Nanobody substitutions against a pentapeptide repeat protein

The target is a pentapeptide repeat-containing protein from an unclassified Halodesulfovibrio.

Target sequence: MRQSHFELLSNGSRAWNNWRNEYPEVEPDLSSADLSEKNLSGYNLHSCNLQHATLANCDLQDVNLTNANLEGANLAGSYVYWTTLSNAKICMLQLAKANVWKPIM

Starting nanobody, numbered sequentially along the chain: QVQLQESGGGLVQAGGSLRLSCAASGSNFIILSAGWYRQAPGKEREFVAGISYGGNTRYADSVKGRFTISRDNAKNTVYLQMNSLKPEDTAVYYCAVYVALPRGSSGSSVYLDLYWGQGTQVTVSS

The two are predicted to dock like this:
Amino acid sequence: MRQSHFELLSNGSRAWNNWRNEYPEVEPDLSSADLSEKNLSGYNLHSCNLQHATLANCDLQDVNLTNANLEGANLAGSYVYWTTLSNAKICMLQLAKANVWKPIM
Amino acid sequence: QVQLQESGGGLVQAGGSLRLSCAASGSNFIILSAGWYRQAPGKEREFVAGISYGGNTRYADSVKGRFTISRDNAKNTVYLQMNSLKPEDTAVYYCAVYVALPRGSSGSSVYLDLYWGQGTQVTVSS
């Protein structure tokens, strides 16, 4: 992971999303980051490198993970509600460990 | 492709019980979450119960304590045990399953799809 990107994440979703809007070509490097139990709801994580990151028990509600690389990431017990996963690198068994819910259910 | 087969509906006296089943079949998929919805005549379809892959459950307030949702992941089957049935539970019950199917080389990504059953009538007489 890149430490400066990890530190920006800690400033909250508004600050993170503003940064993402200012620098849309940047692909944040959060690889191998320990994000367990964080509330990440509403974060724009599109195209992030999350390889081998720990997202266990995270609140991922309304998170944008379009084109994100989640290969090897741990999603056990996370809440995947209203989460966008279009073209994300993630397998069925990783999602099976999360609480995945479609809104109309 | 995934196909659903619902069963277990019928006519029952108030205070009785029914068990609904929803069996999903097809190749190489998992049910990420599933639920039961119901629609009474002249009313909108409403949520009844839902269950995640790991067994976390949610219930409508009107059925809490009387209905139990469960699943058997090995059989790709979702169940609704309905106890202490009341005439106001009379409705068509629909199974819904949200599935993941593998996409790309070695399943490096997924397709996510929602499937609905055709519905099963439950009628509770007084």
């Amino acid at each position: 992971m890149r430490q400066s990107h990890f530190e920006l994440l800690s400033n909250g979703s508004r600050a993170w999303n503003n940064w993402r809007n200012e620098y849309p070509e940047v692909e944040p490097d959060l690889s191998s980051a320990d994000l367990s139990e964080k509330n990440l709801s509403g974060y724009n994580l599109h195209s992030c490198n999350l390889q081998h990151a720990t997202l266990a028990n995270c609140d991922l509600q309304d998170v944008n993970l379009t084109n994100a690389n989640l290969e090897g990431a741990n999603l056990a017990g996370s809440y995947v509600y209203w989460t966008t996963l279009s073209n994300a690198k993630i397998c069925m068994l990783q999602l099976a460990k999360a609480n995945v819910w479609k809104p109309i259910m | 492709q995934v196909q659903l087969q619902e069963s277990g509906g019928g006519l029952v006296q108030a205070g009785g019980s029914l068990r609904l089943s929803c069996a999903a079949s097809g190749s190489n998929f998992i049910i990420l979450s599933a639920g039961w919805y119901r629609q009474a005549p002249g009313k909108e379809r409403e949520f009844v119960a839902g269950i995640s892959y790991g067994g976390n459950t949610r219930y409508a307030d009107s059925v809490k304590g009387r209905f139990t949702i469960s699943r058997d992941n090995a059989k790709n089957t979702v169940y609704l045990q309905m106890n202490s049935l009341k005439p106001e539970d009379t409705a068509v019950y629909y199974c819904a399953v949200y599935v993941a199917l593998p996409r790309g080389s070695s399943g490096s990504s997924v397709y996510l799809d929602l499937y609905w059953g055709q519905g099963t009538q439950v009628t509770v007489s007084s």

The structures here are computed, not measured, so every effect on binding is a prediction.

What do L32G and S109I do to the starting nanobody, our first parent? L32 in CDR1 rests against target L95 and V100, while S109 in CDR3 grazes target A88 and I90. The candidate is predicted to bind far worse, and the model cannot place it reliably. Glycine removes a hydrophobic side chain from a hydrophobic patch, a plausible cost, though isoleucine may contribute.

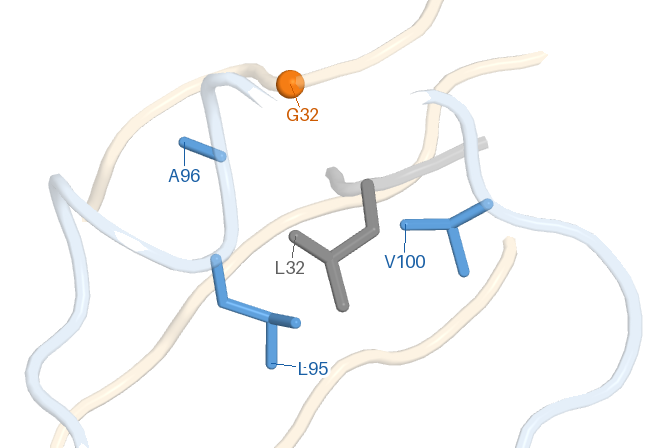
Binder L32G beside target L95, A96 and V100, with the old side chain gray, the new one orange and target residues blue. Only one of the repeated predictions is pictured each time, with dashes for its possible hydrogen bonds; the text counts only contacts that most of the models share.

What about S52G with Y98Q? S52 in CDR2 brushes target N99 and W101, and Y98 in CDR3 lies against target V100, W101 and K102. This candidate is a much poorer predicted binder, with no dependable placement. Glutamine probably cannot replace the broad surface of an aromatic ring, and glycine may loosen CDR2.

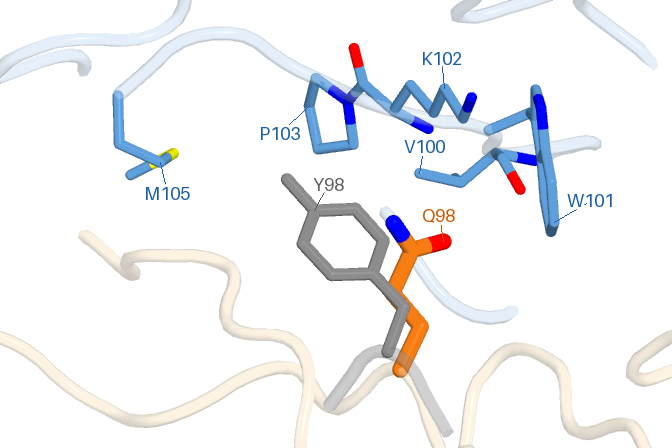
Binder Y98Q with target V100, W101, K102, P103 and M105.

How do S109Y and L114V fare? S109 sits lightly against target A88 and I90, while L114 in CDR3 meets target K102, I104 and M105. By the model, the candidate is far less likely to bind, and its position is uncertain. Tyrosine could crowd the target loop, or the shorter valine could fall out of reach.

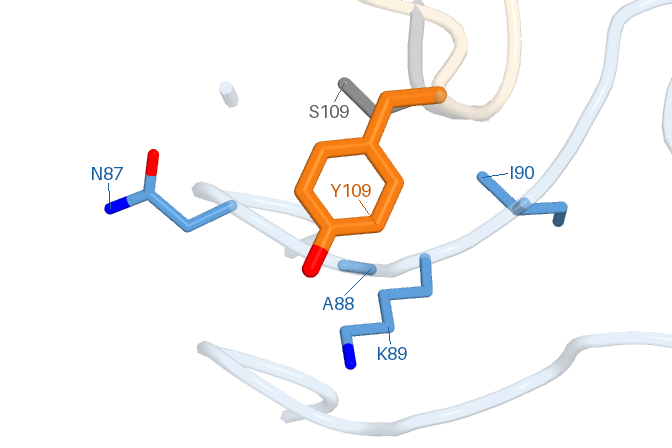
Binder S109Y with target N87, A88, K89 and I90.

What happens with A100R and L114F? A100 in CDR3 touches target M92, and L114 contacts the target's tail. Predicted binding is much weaker, and no reliable complex emerges. A long, charged arginine seems ill suited to a small site against methionine, although the bulkier phenylalanine could also interfere.

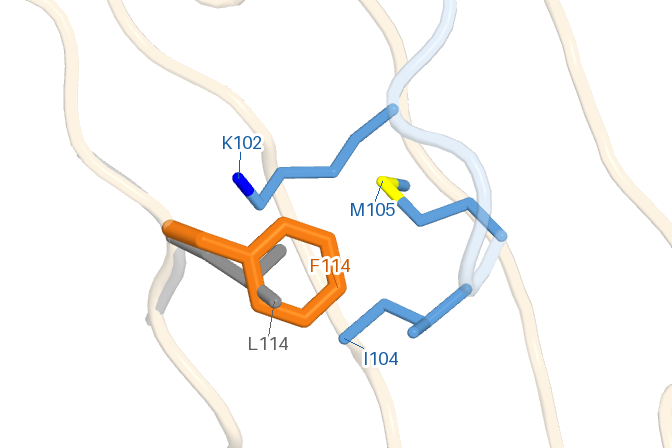
Binder L114F, laid onto the parent's pose, with target K102, I104 and M105.

What comes of G35S and S109N? G35 in CDR1 has only a glancing contact with target M105, as S109 does with target A88 and I90. The candidate is predicted to bind more tightly and becomes the parent. S35 lightly touches target W101, and N109 hydrogen bonds to the backbone of target A88. Asparagine's amide appears to reach a partner that serine misses, but the gain belongs to the pair.

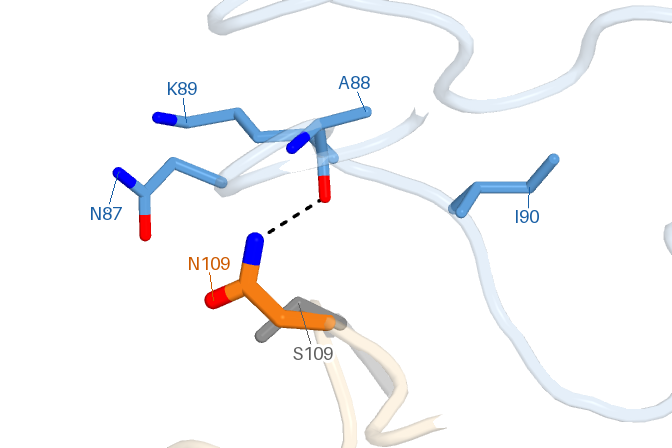
Binder S109N with target N87, A88, K89 and I90.

How does the new parent respond to Y53D and N56T in CDR2? Y53 covers target A96, and N56 hydrogen bonds to target N99. The candidate is predicted to bind far worse and has no trustworthy docking position. Aspartate puts charge where a ring met a nonpolar residue, and threonine may be too short to keep the hydrogen bond.

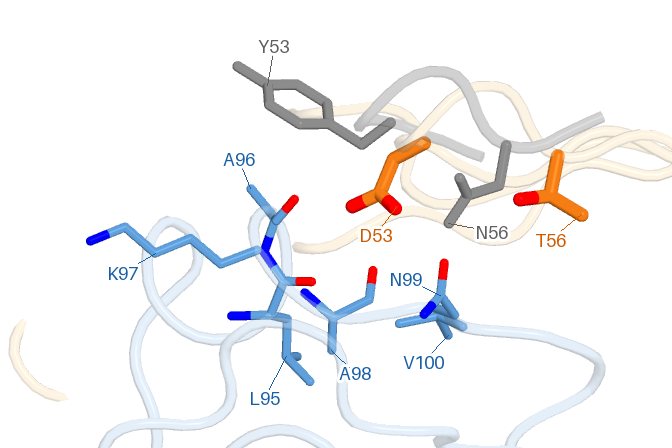
Binder Y53D and N56T with target L95 through V100.

What is the effect of N28E and L32V in CDR1? N28 skims target M92, while L32 leans on target L95 and V100. The result is a far poorer predicted binder that the model cannot confidently dock. Both glycine and valine shorten L32, suggesting that leucine's reach matters, though neither is tested alone.

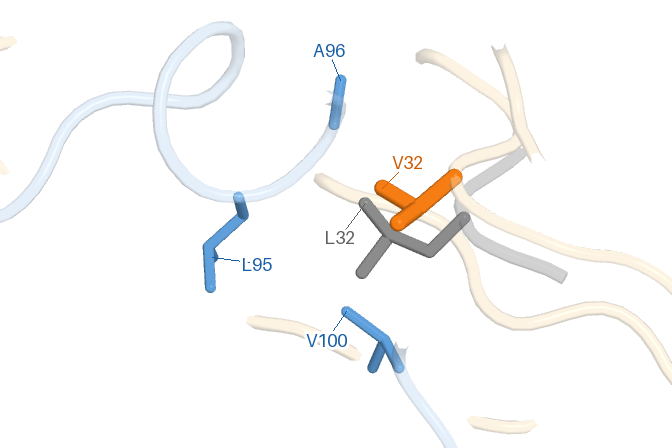
Binder L32V with target L95, A96 and V100.

What if S33M is paired with L114V? S33 in CDR1 hydrogen bonds to the backbone of target V100 and touches target W101, and L114 contacts target K102 and I104. The candidate is predicted to bind much more weakly. M33 lies against target W101 and K102 without the hydrogen bond, and V114 has no consistent contact.

The effects spread. Binder Y98 leaves target V100 and W101 for P103, and framework Y37 loses target I104. Binder F47 picks up target W101, and binder N109 picks up target K89. These new contacts apparently cannot make up for the disrupted ones.

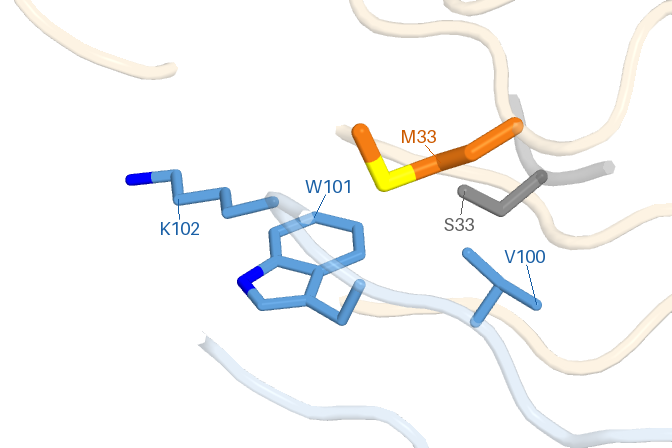
Binder S33M with target V100, W101 and K102.

Where do N109Q and L112E in CDR3 lead? N109 hydrogen bonds to the backbone of target A88, and L112 grazes target L85 and L95. By the model, this candidate is much less likely to bind. Q109 touches target N87 and bonds to its backbone instead, while E112 presses against target L95. Binder V110 loses target L95, and binder L32 gains target A96. Placing a charge against leucine may be the cost, or the longer amide may shift the loop.

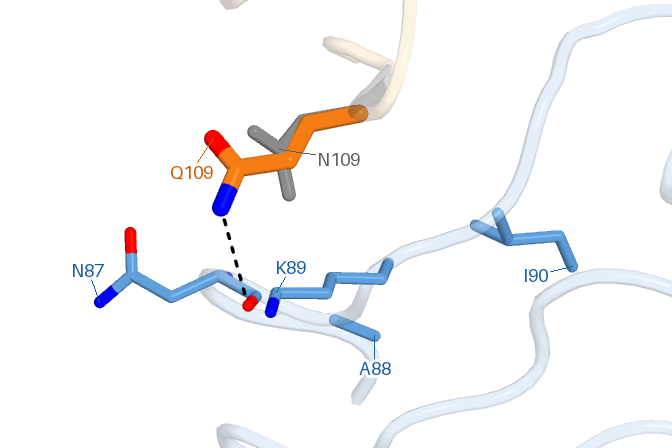
Binder N109Q with target N87, A88, K89 and I90.

How about S33W with A100F? S33 bonds to the backbone of target V100 beside W101, and A100 meets target M92. Predicted binding is far worse, with no convincing arrangement of the two proteins. Both substitutions put large rings where small residues already touch the target, so crowding is a likely cause.

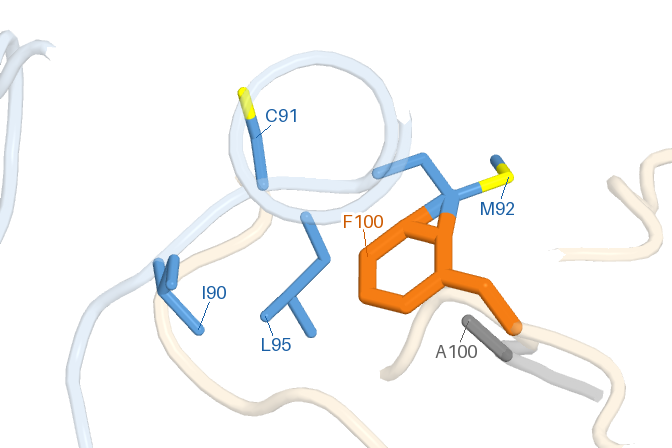
Binder A100F with target I90, C91, M92 and L95.

What do G50R and I51Q bring to CDR2? G50 and I51 each make only faint contact with target W101. The candidate is a much poorer predicted binder, and its placement is unreliable. Such faint contacts explain little. Arginine might lack room beside the tryptophan, or losing isoleucine might disturb the nanobody's own packing.

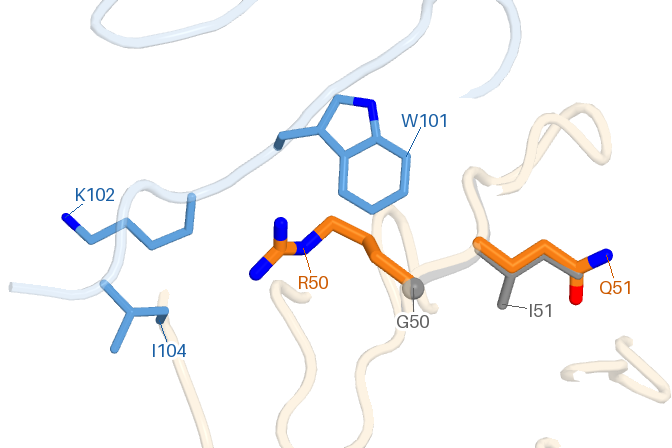
Binder G50R and I51Q, laid onto the parent's pose, with target W101, K102 and I104.

What follows from S108T and L112G in CDR3? The backbone of S108 hydrogen bonds to that of target I90, and L112 brushes target L85 and L95. The candidate is predicted to bind far more weakly, without a settled position. Threonine retains the backbone groups needed for that bond, so any harm may come through loop shape, altered by its branch or by glycine's flexibility.

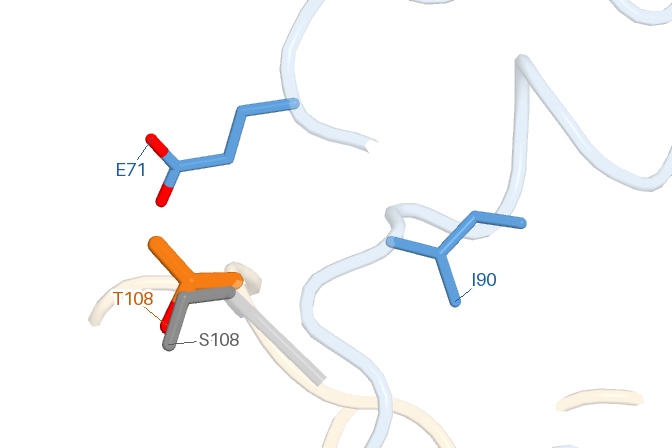
Binder S108T with target E71 and I90.

How do S33F and L101A play out? S33 engages target V100 and W101, while L101 in CDR3 just reaches target M92. Binding is far less likely by the model, which finds no reliable fit. Like methionine and tryptophan, phenylalanine adds bulk and removes serine's hydroxyl, although alanine's share of the loss is unknown.

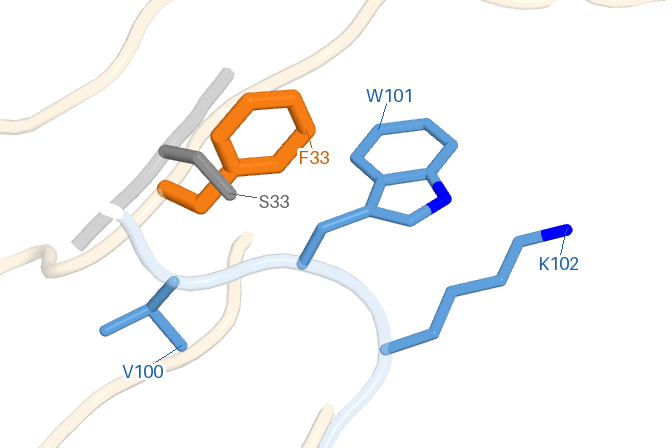
Binder S33F with target V100, W101 and K102.

What about N28D together with Y53K? N28 lies at the fringe of target M92, and Y53 rests on target A96. This candidate is predicted to bind much worse, and its orientation is unresolved. Both charges at binder position 53 have now accompanied large losses, suggesting that the neutral ring suits this spot. Both candidates with an acid at position 28 also fare badly, so the blame remains unclear.

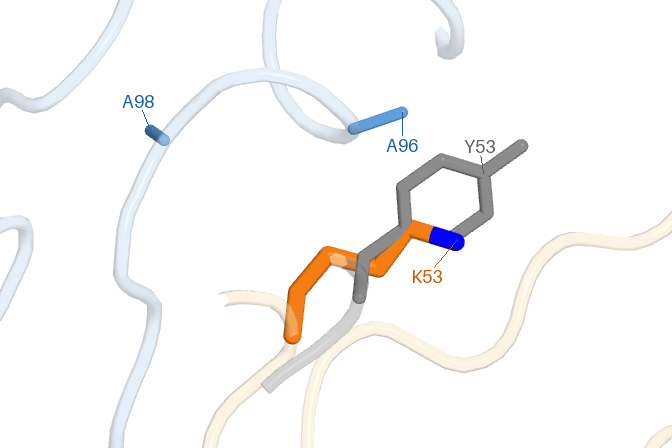
Binder Y53K with target A96 and A98.

What happens with S52T and R103Y? In this parent S52 sits against target W101, while R103 in CDR3 has no lasting target contact. The candidate is a better predicted binder and takes over as the parent. T52 touches both target N99 and W101, and Y103 hydrogen bonds to target N87. Threonine's extra methyl may fill a small gap while tyrosine adds a polar anchor, though their contributions cannot be separated.

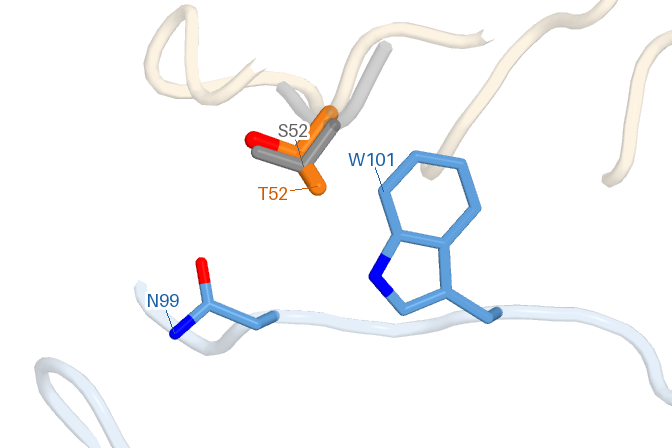
Binder S52T with target N99 and W101.

How does this parent take S33D and N109G? S33 still bonds to the backbone of target V100 and touches W101, and N109 now bonds to the backbone at target N87 and A88. The candidate is predicted to bind far more weakly and cannot be placed with confidence. Aspartate may bury a charge where a neutral hydroxyl fits, and glycine removes the amide that reaches the target loop.

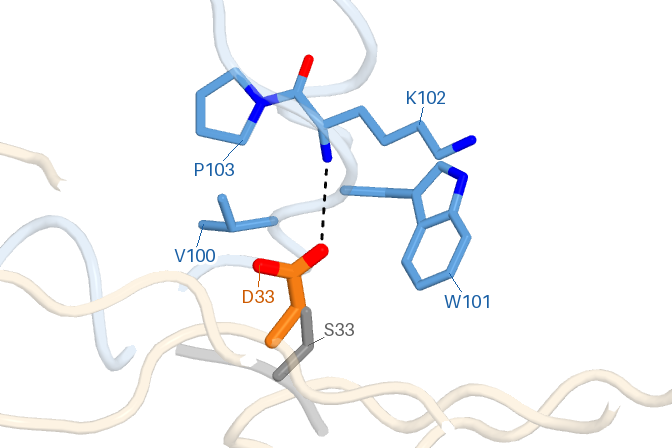
Binder S33D with target V100, W101, K102 and P103.

What do G54E and V110Y do? G54 in CDR2 skims target A96, and V110 in CDR3 nestles against target I90, C91 and M92. By the model, the candidate is much less likely to bind, and no dependable complex forms. Tyrosine may overfill the valine's site, while glutamate could strain a turn that relies on glycine.

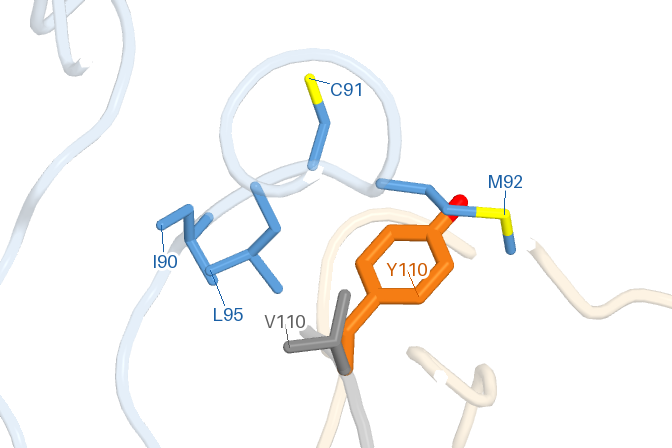
Binder V110Y with target I90, C91, M92 and L95.

The best design overall carries G35S, S52T, R103Y and S109N. It is predicted to bind far better than the starting nanobody, and the model is confident in its interface.

Final nanobody: QVQLQESGGGLVQAGGSLRLSCAASGSNFIILSASWYRQAPGKEREFVAGITYGGNTRYADSVKGRFTISRDNAKNTVYLQMNSLKPEDTAVYYCAVYVALPYGSSGSNVYLDLYWGQGTQVTVSS

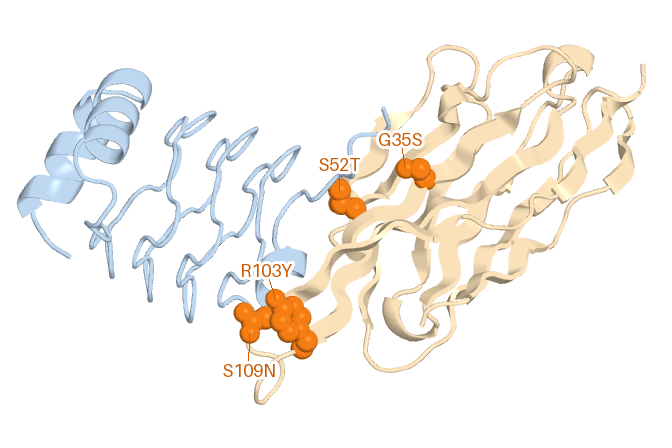
The whole final complex, with the target pale blue, the binder pale orange and side chains that differ from the start as orange spheres.

Because every candidate changes a pair of residues, preferences at single positions remain inferences. The predictions favor closely fitting nonpolar side chains over the target's helical patch at M92, L95 and A96 and the neighboring I90 and V100. Binder I30, L32, Y53, A100, P102 and V110 supply them. Around target W101 they favor the aromatic Y98, with R58 alongside and small hydroxyl-bearing residues at binder positions 33 and 52. Binder L114 and Y37 cover target K102 and I104.

They also favor neutral hydrogen bonding partners of the proper length: binder S33 to the backbone of target V100, N56 to target N99, Y103 to target N87, and N109 to the backbone of target N87 and A88, with binder S108 pairing backbone to backbone with target I90. The changes to avoid, by these predictions, are extra bulk at binder positions 33, 100 and 110, shorter side chains at 32 and 114, loss of the rings at 53 and 98, and new charges against the target's nonpolar surface.